# Nanobody mutations at a helical site on a PadR-family protein

An arginine projects from a helix of the target, a transcription regulator PadR N-terminal domain-containing protein, and meets both the backbone and an acidic side chain of a nanobody's CDR3 loop. The mutants below vary this 116-residue nanobody (VHH), the binder. All structures and binding changes come from a computational prediction of each variant's interface, and none is measured.

Target sequence: MCYRKNSYQGCYPGRAFIETLILWIIHKRPLHGYEIRKNIEHALKGNYVPKPGAVYTILRRMEQKGLLISEWKKEKMGKKDRRVYNITEKGRSLLKVRLKIMKERMELLEQMVSYYDSTLKGSS

Starting binder sequence: QLQLVESGGGLVQAGGSMRLSCAASGSVAGKYYGWHRQAPGKQRELVAAILPGGTVYDDSVKGRFTISRDNTKNTVYLQMNSLKVEDTAVYYCARLDDYTLDFDYWGQGTQVTVSS

The two are predicted to dock like this:
């Protein structure tokens, strides 16, 4: 079911999910905003392609919450400086909690899929 | 309207034990609670969290601290064993909001002081 219930529009992922995805992406290595957007698109296999402005709005909010920190990084001669985002200790702790929640939800989903495989799929 | 009230803090010698309690004004069953601490001059940090299906611990307390809950008393506990001087902090109970998945609800905190 697709409702606009909070700040997000459409059927797909809530703000908490997108924030968690961003934390996970940046936990692997620091990235600038363009790279973060590309990684989101890749992770969701093109099913959700956020507008660039939406990504920067989310990143700004996450930095305001203390989950990320950013800095301007000087590039090679002639290249434009870019804002690079890093995860904070608060961001790492929240990521750990949220991924544990996801793991628990996956275990339920595994039970449901197993029921399909063992009971419903085989009986048709 | 959710109210969280911590108790059980105080002074304890290193190597000792202490149990903190967090009384919630609503149900704790099926909810996400955490204990955080803030040492003097440091940022508030997550110590432990309890979820419906398990727990999460900071590495610095793993094996020494245990988070638990009593659904009939609407209370979350932090059992702290083998206390060290570096565990000295104000300890806060917090609840994760079901929607935002942020720790949005906080108690006033209880002081834990570990003396050498």
């Amino acid at each position: 079911m697709c409702y606009r219930k909070n700040s997000y529009q459409g059927c797909y992922p809530g703000r908490a999910f997108i924030e968690t995805l961003i934390l996970w992406i940046i936990h692997k290595r620091p990235l600038h905003g363009y790279e973060i957007r590309k990684n989101i698109e890749h992770a969701l296999k093109g099913n959700y392609v956020p507008k660039p402005g939406a990504v920067y709005t989310i990143l700004r909010r996450m930095e305001q919450k203390g989950l990320l920190i950013s800095e301007w990084k000087k590039e090679k001669m002639g290249k434009k400086d870019r804002r690079v985002y890093n995860i904070t200790e608060k961001g790492r702790s929240l990521l750990k909690v949220r991924l544990k929640i996801m793991k628990e939800r996956m275990e339920l989903l595994e039970q449901m899929v197993s029921y399909y495989d063992s009971t419903l799929k085989g009986s048709s | 309207q959710l109210q969280l009230v911590e108790s059980g803090g105080g002074l304890v010698q290193a190597g000792g034990s202490m149990r903190l309690s967090c009384a919630a004004s609503g149900s704790v069953a099926g909810k996400y609670y955490g204990w955080h601490r803030q040492a003097p001059g440091k940022q508030r940090e997550l110590v432990a969290a309890i979820l419906p299906g398990g727990t999460v611990y900071d590495d610095s307390v793993k094996g020494r601290f245990t988070i638990s809950r009593d659904n009939t008393k609407n209370t979350v506990y932090l059992q702290m064993n083998s206390l060290k001087v570096e565990d000295t902090a104000v300890y806060y109970c917090a609840r994760l909001d079901d929607y935002t998945l942020d720790f949005d609800y906080w108690g006033q905190g209880t002081q834990v002081t570990v003396s050498s």

Numbering is sequential along each chain and follows no antibody scheme. The arginine is target Arg98, contacted by binder Thr100, Leu101 and Asp102. The binder's CDR2 lies along target Lys96, Lys100, Ile101 and Glu104, and its CDR1 also reaches target Ile101. Each mutant is made from, and compared with, the current lead, the best design up to that point.

## Side chains facing target Val97 and Ile101

Introduced into the starting design, Y32D+A49T produces a large loss in predicted binding. Beforehand, binder Tyr32 in CDR1 rests against target Ile101, and binder Ala49 in CDR2 grazes target Val97. The mutant cannot be placed reliably on the target, so its contacts are unknown. A new charge or extra bulk beside these nonpolar residues could be responsible, and the pair is dropped.

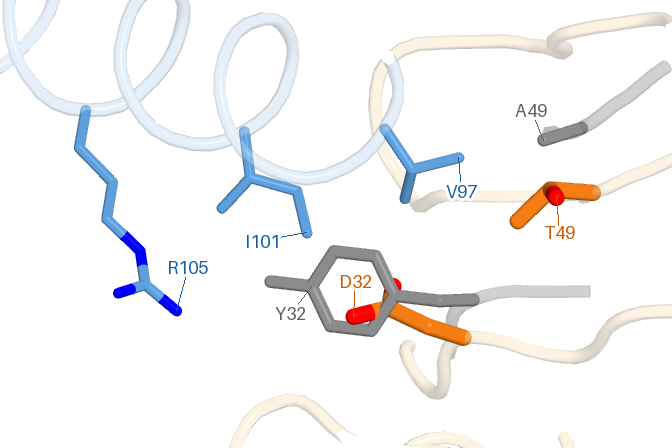
Y32D+A49T with target Val97, Ile101 and Arg105; in the close-ups, old side chains are gray, new ones orange and target residues blue. Throughout, dashed lines are the polar contacts of just the one model drawn; the text counts only contacts that most of the models share.

For predicted binding, L51N+L96I is strongly detrimental. In the current lead, binder Leu51 in CDR2 lies against target Lys100, Ile101 and Glu104, while binder Leu96 in CDR3 skims target Leu94, Val97 and Ile101. No dependable complex emerges for the mutant. A polar asparagine plausibly substitutes poorly for leucine's packing, but the altered branching at binder position 96 may also contribute.

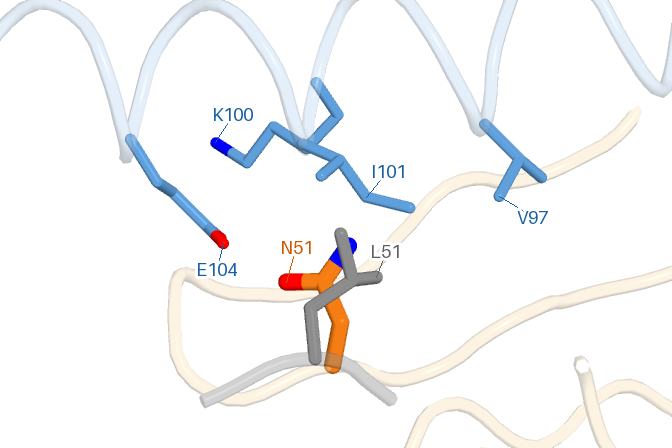
L51N with target Val97, Lys100, Ile101 and Glu104.

## CDR2 and CDR3 along the target helix

It would seem that T100D leaves predicted affinity about where it was. Binder Thr100 in CDR3 hydrogen bonds to target Arg98 through its backbone, and aspartate keeps that bond without adding a salt bridge. A backbone contact presumably depends little on the side chain. Binder Lys62 also ceases to sit near the like-charged target Lys96, with no evident benefit, and the starting design remains the current lead.

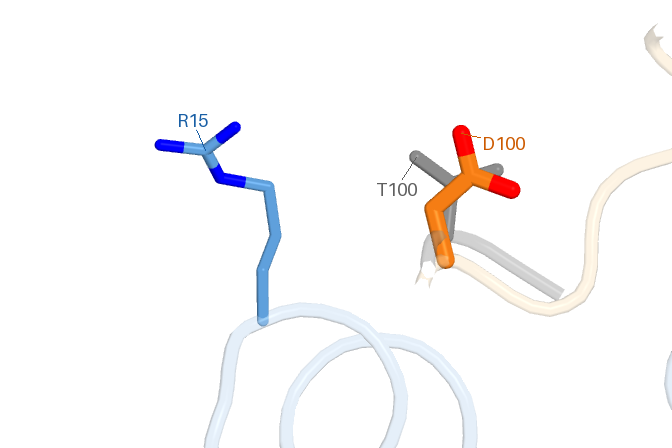
T100D with target Arg15.

The G53R mutant's predicted affinity rises above that of the current lead. Binder Gly53 in CDR2 offers only a backbone hydrogen bond to target Glu104. Arginine retains it, lies along that glutamate and forms a salt bridge with target Glu107. A long, positive side chain appears well matched to this acidic stretch of helix, and G53R is carried forward.

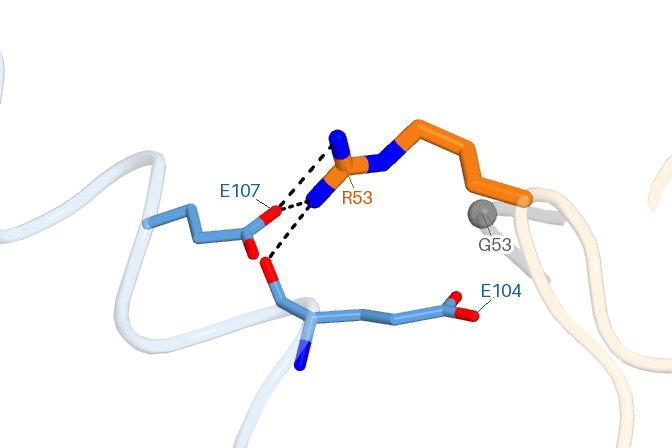
G53R with target Glu104 and Glu107.

Predicted binding after A49K+Y99V is greatly reduced. The original contacts are faint: binder Ala49 brushes target Val97, and binder Tyr99 in CDR3 brushes target Ala16. The mutant has no trustworthy bound arrangement to compare. Both mutants that enlarge Ala49 fare badly, which suggests limited room there, although each carries a second mutation.

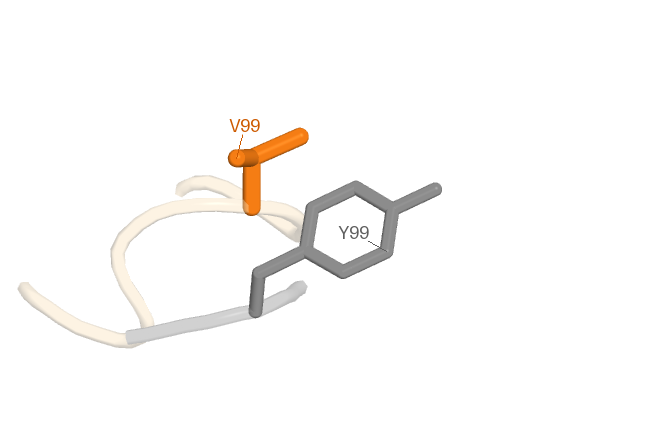
Y99V, laid onto the earlier design's pose, with no target residue near enough to draw.

V56E likely makes the nanobody a much looser binder than the current lead, according to the prediction. Binder Val56 in CDR2 nestles against target Lys96, Val97 and Lys100. Glutamate keeps only the contact with Lys96 and forms a salt bridge to it, while binder Asp59 loses its own bridge to that lysine. The mutant thus seems to trade one ion pair for another while giving up nonpolar packing. Lysines have long hydrocarbon stems, so a site flanked by them can still suit valine.

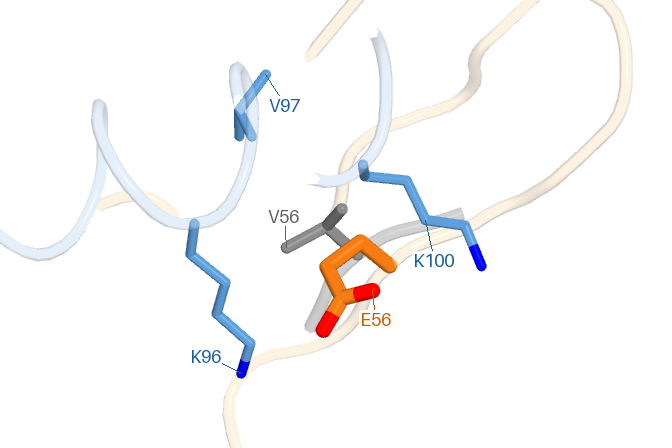
V56E with target Lys96, Val97 and Lys100.

## The CDR2 turn and neighboring CDR1

Introduced into the current lead, G54S produces a gain in predicted binding. Binder Gly54 in CDR2 makes a backbone hydrogen bond to target Glu104. Serine preserves it, adds a side-chain hydrogen bond to the same glutamate and settles against target Lys100. Its small hydroxyl group probably supplies a donor without crowding the turn. G54S joins G53R in the current lead.

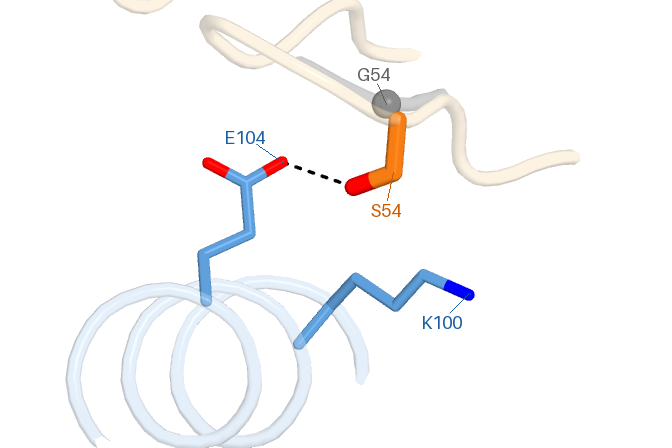
G54S with target Lys100 and Glu104.

For modelled binding, P52R is neutral. Binder Pro52 in CDR2 only just reaches target Glu104, whereas arginine makes a backbone hydrogen bond to it. Elsewhere, binder Tyr32 loses a hydrogen bond to target Arg105, and binder Asp59 loses its salt bridge with target Lys96. Gains and losses may cancel, and proline stays. The result also suggests that losing the Asp59 bridge does not alone explain V56E.

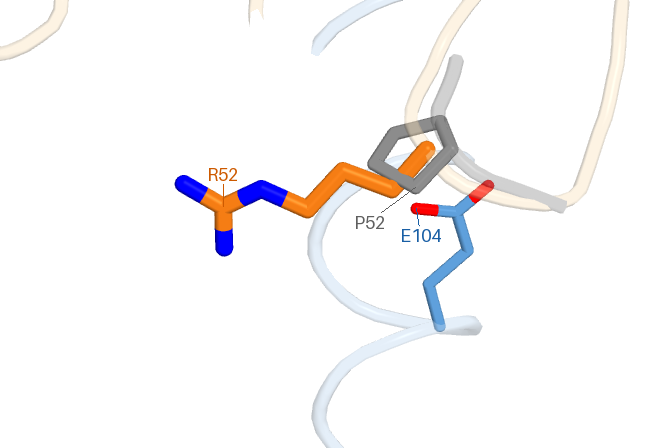
P52R with target Glu104.

Y32N+P52R would seem to leave computed affinity where it was. Binder Tyr32 leans on target Ile101 and hydrogen bonds to target Arg105, while asparagine keeps just a glancing contact with Ile101. Binder Arg52, like the proline, scarcely meets target Glu104 here. Binder Leu51 also comes away from Glu104, and the binder's Asp59 bridge is again absent. The contacts do not explain why these losses cost so little, and neither mutation is kept.

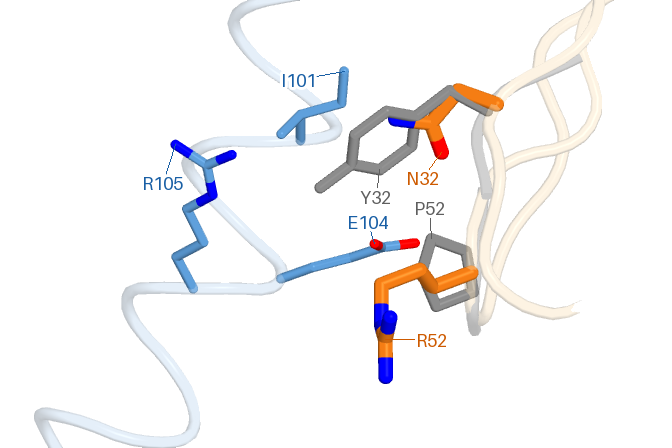
Y32N+P52R with target Ile101, Glu104 and Arg105.

## CDR3 and CDR1 around target Arg98 and Arg105

The Y99R+L101I mutant's expected affinity sinks below that of the current lead. Binder Tyr99 lightly touches target Ala16, and arginine finds no stable partner in its place. At binder position 101, isoleucine reproduces leucine's packing against target Ala16 and Arg98 and its backbone hydrogen bond to Arg98. Such similar contacts leave the loss unexplained.

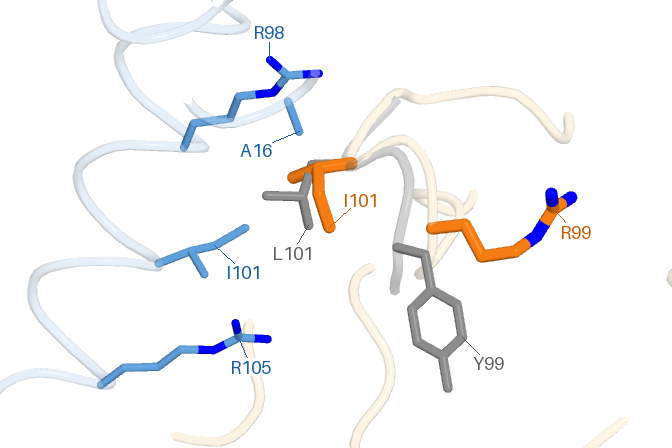
Y99R+L101I with target Ala16, Arg98, Ile101 and Arg105.

Predicted binding after Y32N+D98E is essentially unchanged. Binder Asn32 here maintains the packing against target Ile101 but lacks tyrosine's hydrogen bond to target Arg105. Binder Asp98 in CDR3 has a marginal contact with that arginine, and glutamate has no lasting contact with the target. These links to Arg105 therefore look dispensable. The current lead is retained.

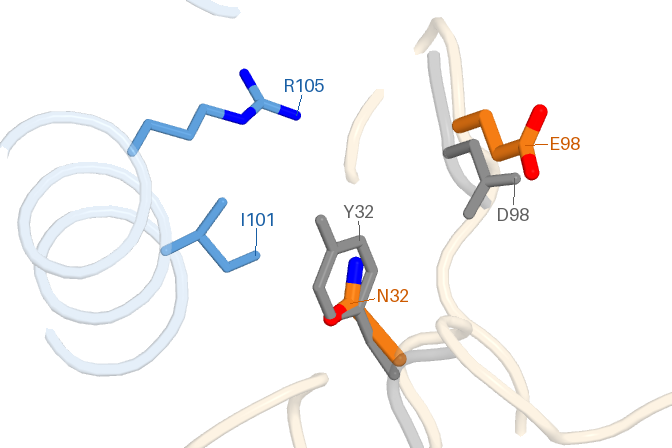
Y32N+D98E with target Ile101 and Arg105.

Y32F+D102G is predicted to make the nanobody a far looser binder. Binder Phe32 still rests on target Ile101 but has no hydroxyl for target Arg105. Binder Asp102 in CDR3 forms salt bridges with target Lys65 and Arg98, despite lying near the like-charged target Glu19, and glycine leaves only a faint contact with Arg98. Since the Y32N mutants tolerate losing the Arg105 bond, the missing salt bridges are a plausible cause, though D102G is not tested alone.

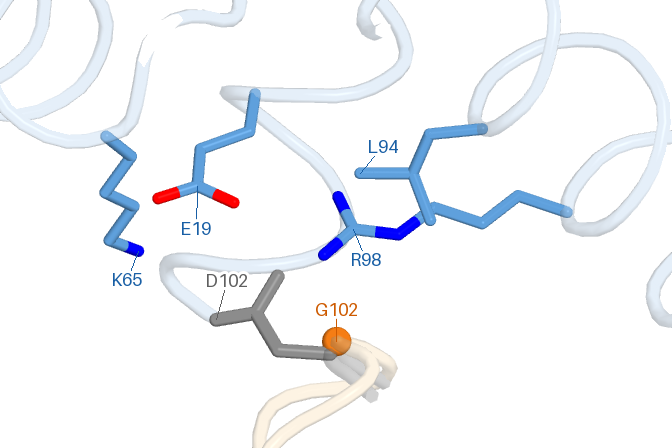
D102G with target Glu19, Lys65, Leu94 and Arg98.

## Loop contacts from target Val97 to Glu107

Introduced into the current lead, the reversion R53G produces a loss in predicted binding. Glycine keeps the binder's backbone hydrogen bond to target Glu104. It gives up arginine's packing on that residue, a hydrogen bond to the Glu104 backbone and the salt bridge with target Glu107. The arginine side chain evidently still contributes with binder Ser54 beside it, and it stays.

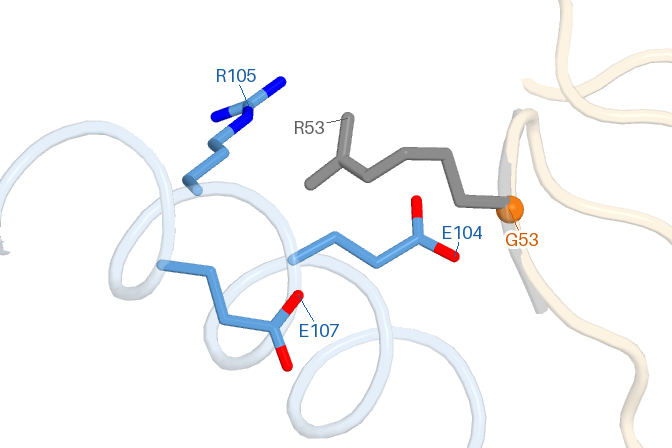
R53G with target Glu104, Arg105 and Glu107.

For computed binding, L101D is severely detrimental. Like binder Leu101, aspartate contacts target Ala16 and Arg98 and keeps the backbone hydrogen bond to Arg98. It even gains a salt bridge with target Arg105, although binder Tyr32 loses its bond to that residue. A likely reading is that this position needs nonpolar surface, and that stripping water from a carboxylate costs more than the ion pair returns.

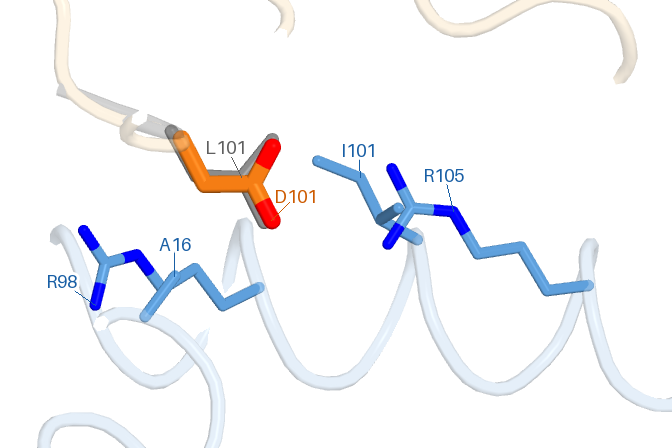
L101D with target Ala16, Arg98, Ile101 and Arg105.

It would seem that L96V+L101Y leaves predicted affinity lower. The shorter binder Val96 loses leucine's light contacts with target Leu94, Val97 and Ile101. Binder Tyr101 preserves the contacts with target Ala16 and Arg98 and adds packing and a hydrogen bond to target Arg105. Meanwhile, target Lys96 loses both its bridge to binder Asp59 and its proximity to binder Lys62. The rigid ring may shift the binder, or valine may leave a gap, and the pair does not distinguish these explanations.

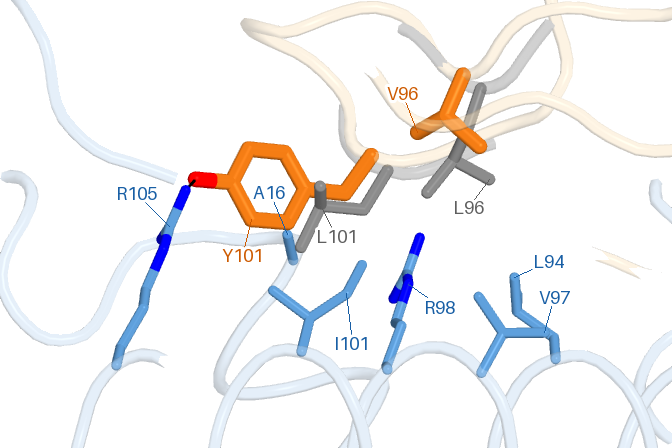
L96V+L101Y with target Ala16, Leu94, Val97, Arg98, Ile101 and Arg105.

The S54V+T55Q mutant's modelled affinity sinks far below that of the current lead. Binder Ser54 hydrogen bonds to target Glu104 through backbone and side chain and lies against target Lys100, whereas valine merely grazes Glu104. Binder Gln55 loses threonine's slight contact with Lys100. Binder Leu51 and Arg53 also lose contacts with Glu104, which suggests that the whole turn is displaced. A branched side chain with no hydroxyl could do this, but the two mutations are not separated.

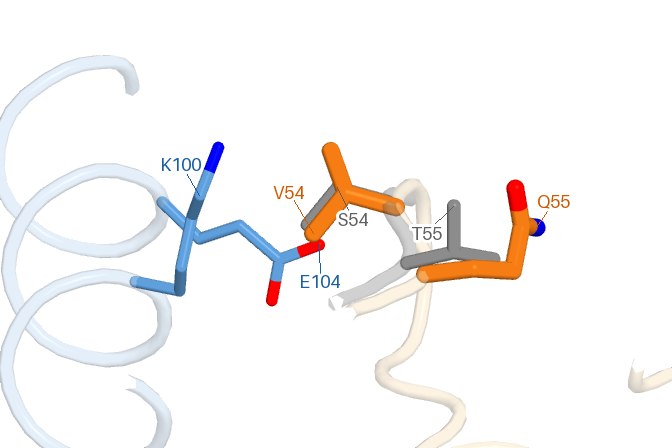
S54V+T55Q with target Lys100 and Glu104.

Predicted binding after L101M+F103W is improved. Binder Met101 keeps leucine's contacts with target Ala16 and Arg98, including the backbone hydrogen bond, and extends to target Ile101. Binder Phe103 in CDR3 has no persistent target contact, while the larger tryptophan reaches target Val97. Some CDR2 packing is lost: binder Arg53 on target Glu104, binder Ser54 on target Lys100 and binder Val56 on target Val97. Fuller CDR3 coverage of the helix's nonpolar face appears to outweigh this. Both mutations are carried forward, and neither can be credited alone.

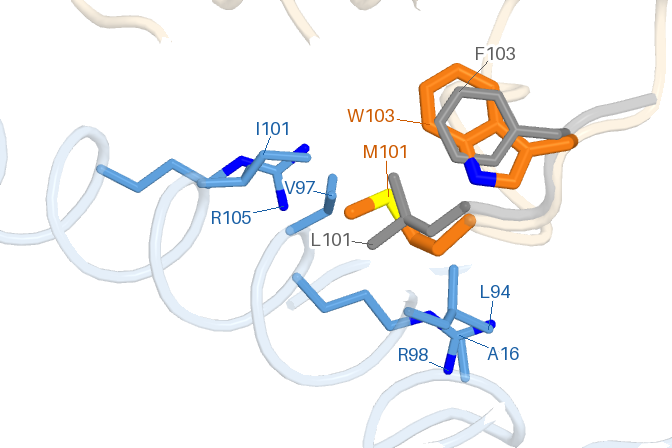
L101M+F103W with target Ala16, Leu94, Val97, Arg98, Ile101 and Arg105.

## The whole interface

The best design overall is G53R+G54S+L101M+F103W. Its interface is modelled with confidence, and its predicted binding is far better than that of the starting design.

Final binder sequence: QLQLVESGGGLVQAGGSMRLSCAASGSVAGKYYGWHRQAPGKQRELVAAILPRSTVYDDSVKGRFTISRDNTKNTVYLQMNSLKVEDTAVYYCARLDDYTMDWDYWGQGTQVTVSS

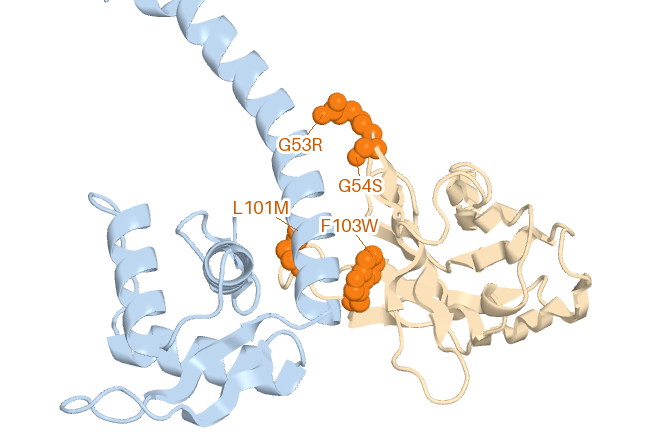
The final complex, with the target pale blue, the binder pale orange and the side chains of G53R+G54S+L101M+F103W as orange spheres.

The predictions favor a binder that covers target Val97, Ile101 and the adjoining side-chain stems with nonpolar residues, here binder Leu51, Val56, Met101 and Trp103. At the acidic end of the site, they favor a long, positive side chain at binder position 53 to reach target Glu107, and a small hydrogen bond donor at position 54 for target Glu104. Target Arg98 is best met by the CDR3 backbone and, on evidence from a paired mutation, an acidic residue at binder position 102 that also bridges to target Lys65.

Binder positions 32, 52 and 100 accept asparagine, arginine and aspartate, respectively, with little predicted change. Enlarging binder Ala49, making Leu51 polar and adding bulk at positions 54 and 55 all look risky, though each is seen only in double mutants. The clearest thing to avoid is an acidic side chain at binder position 56 or 101, where predicted binding falls sharply despite a new salt bridge.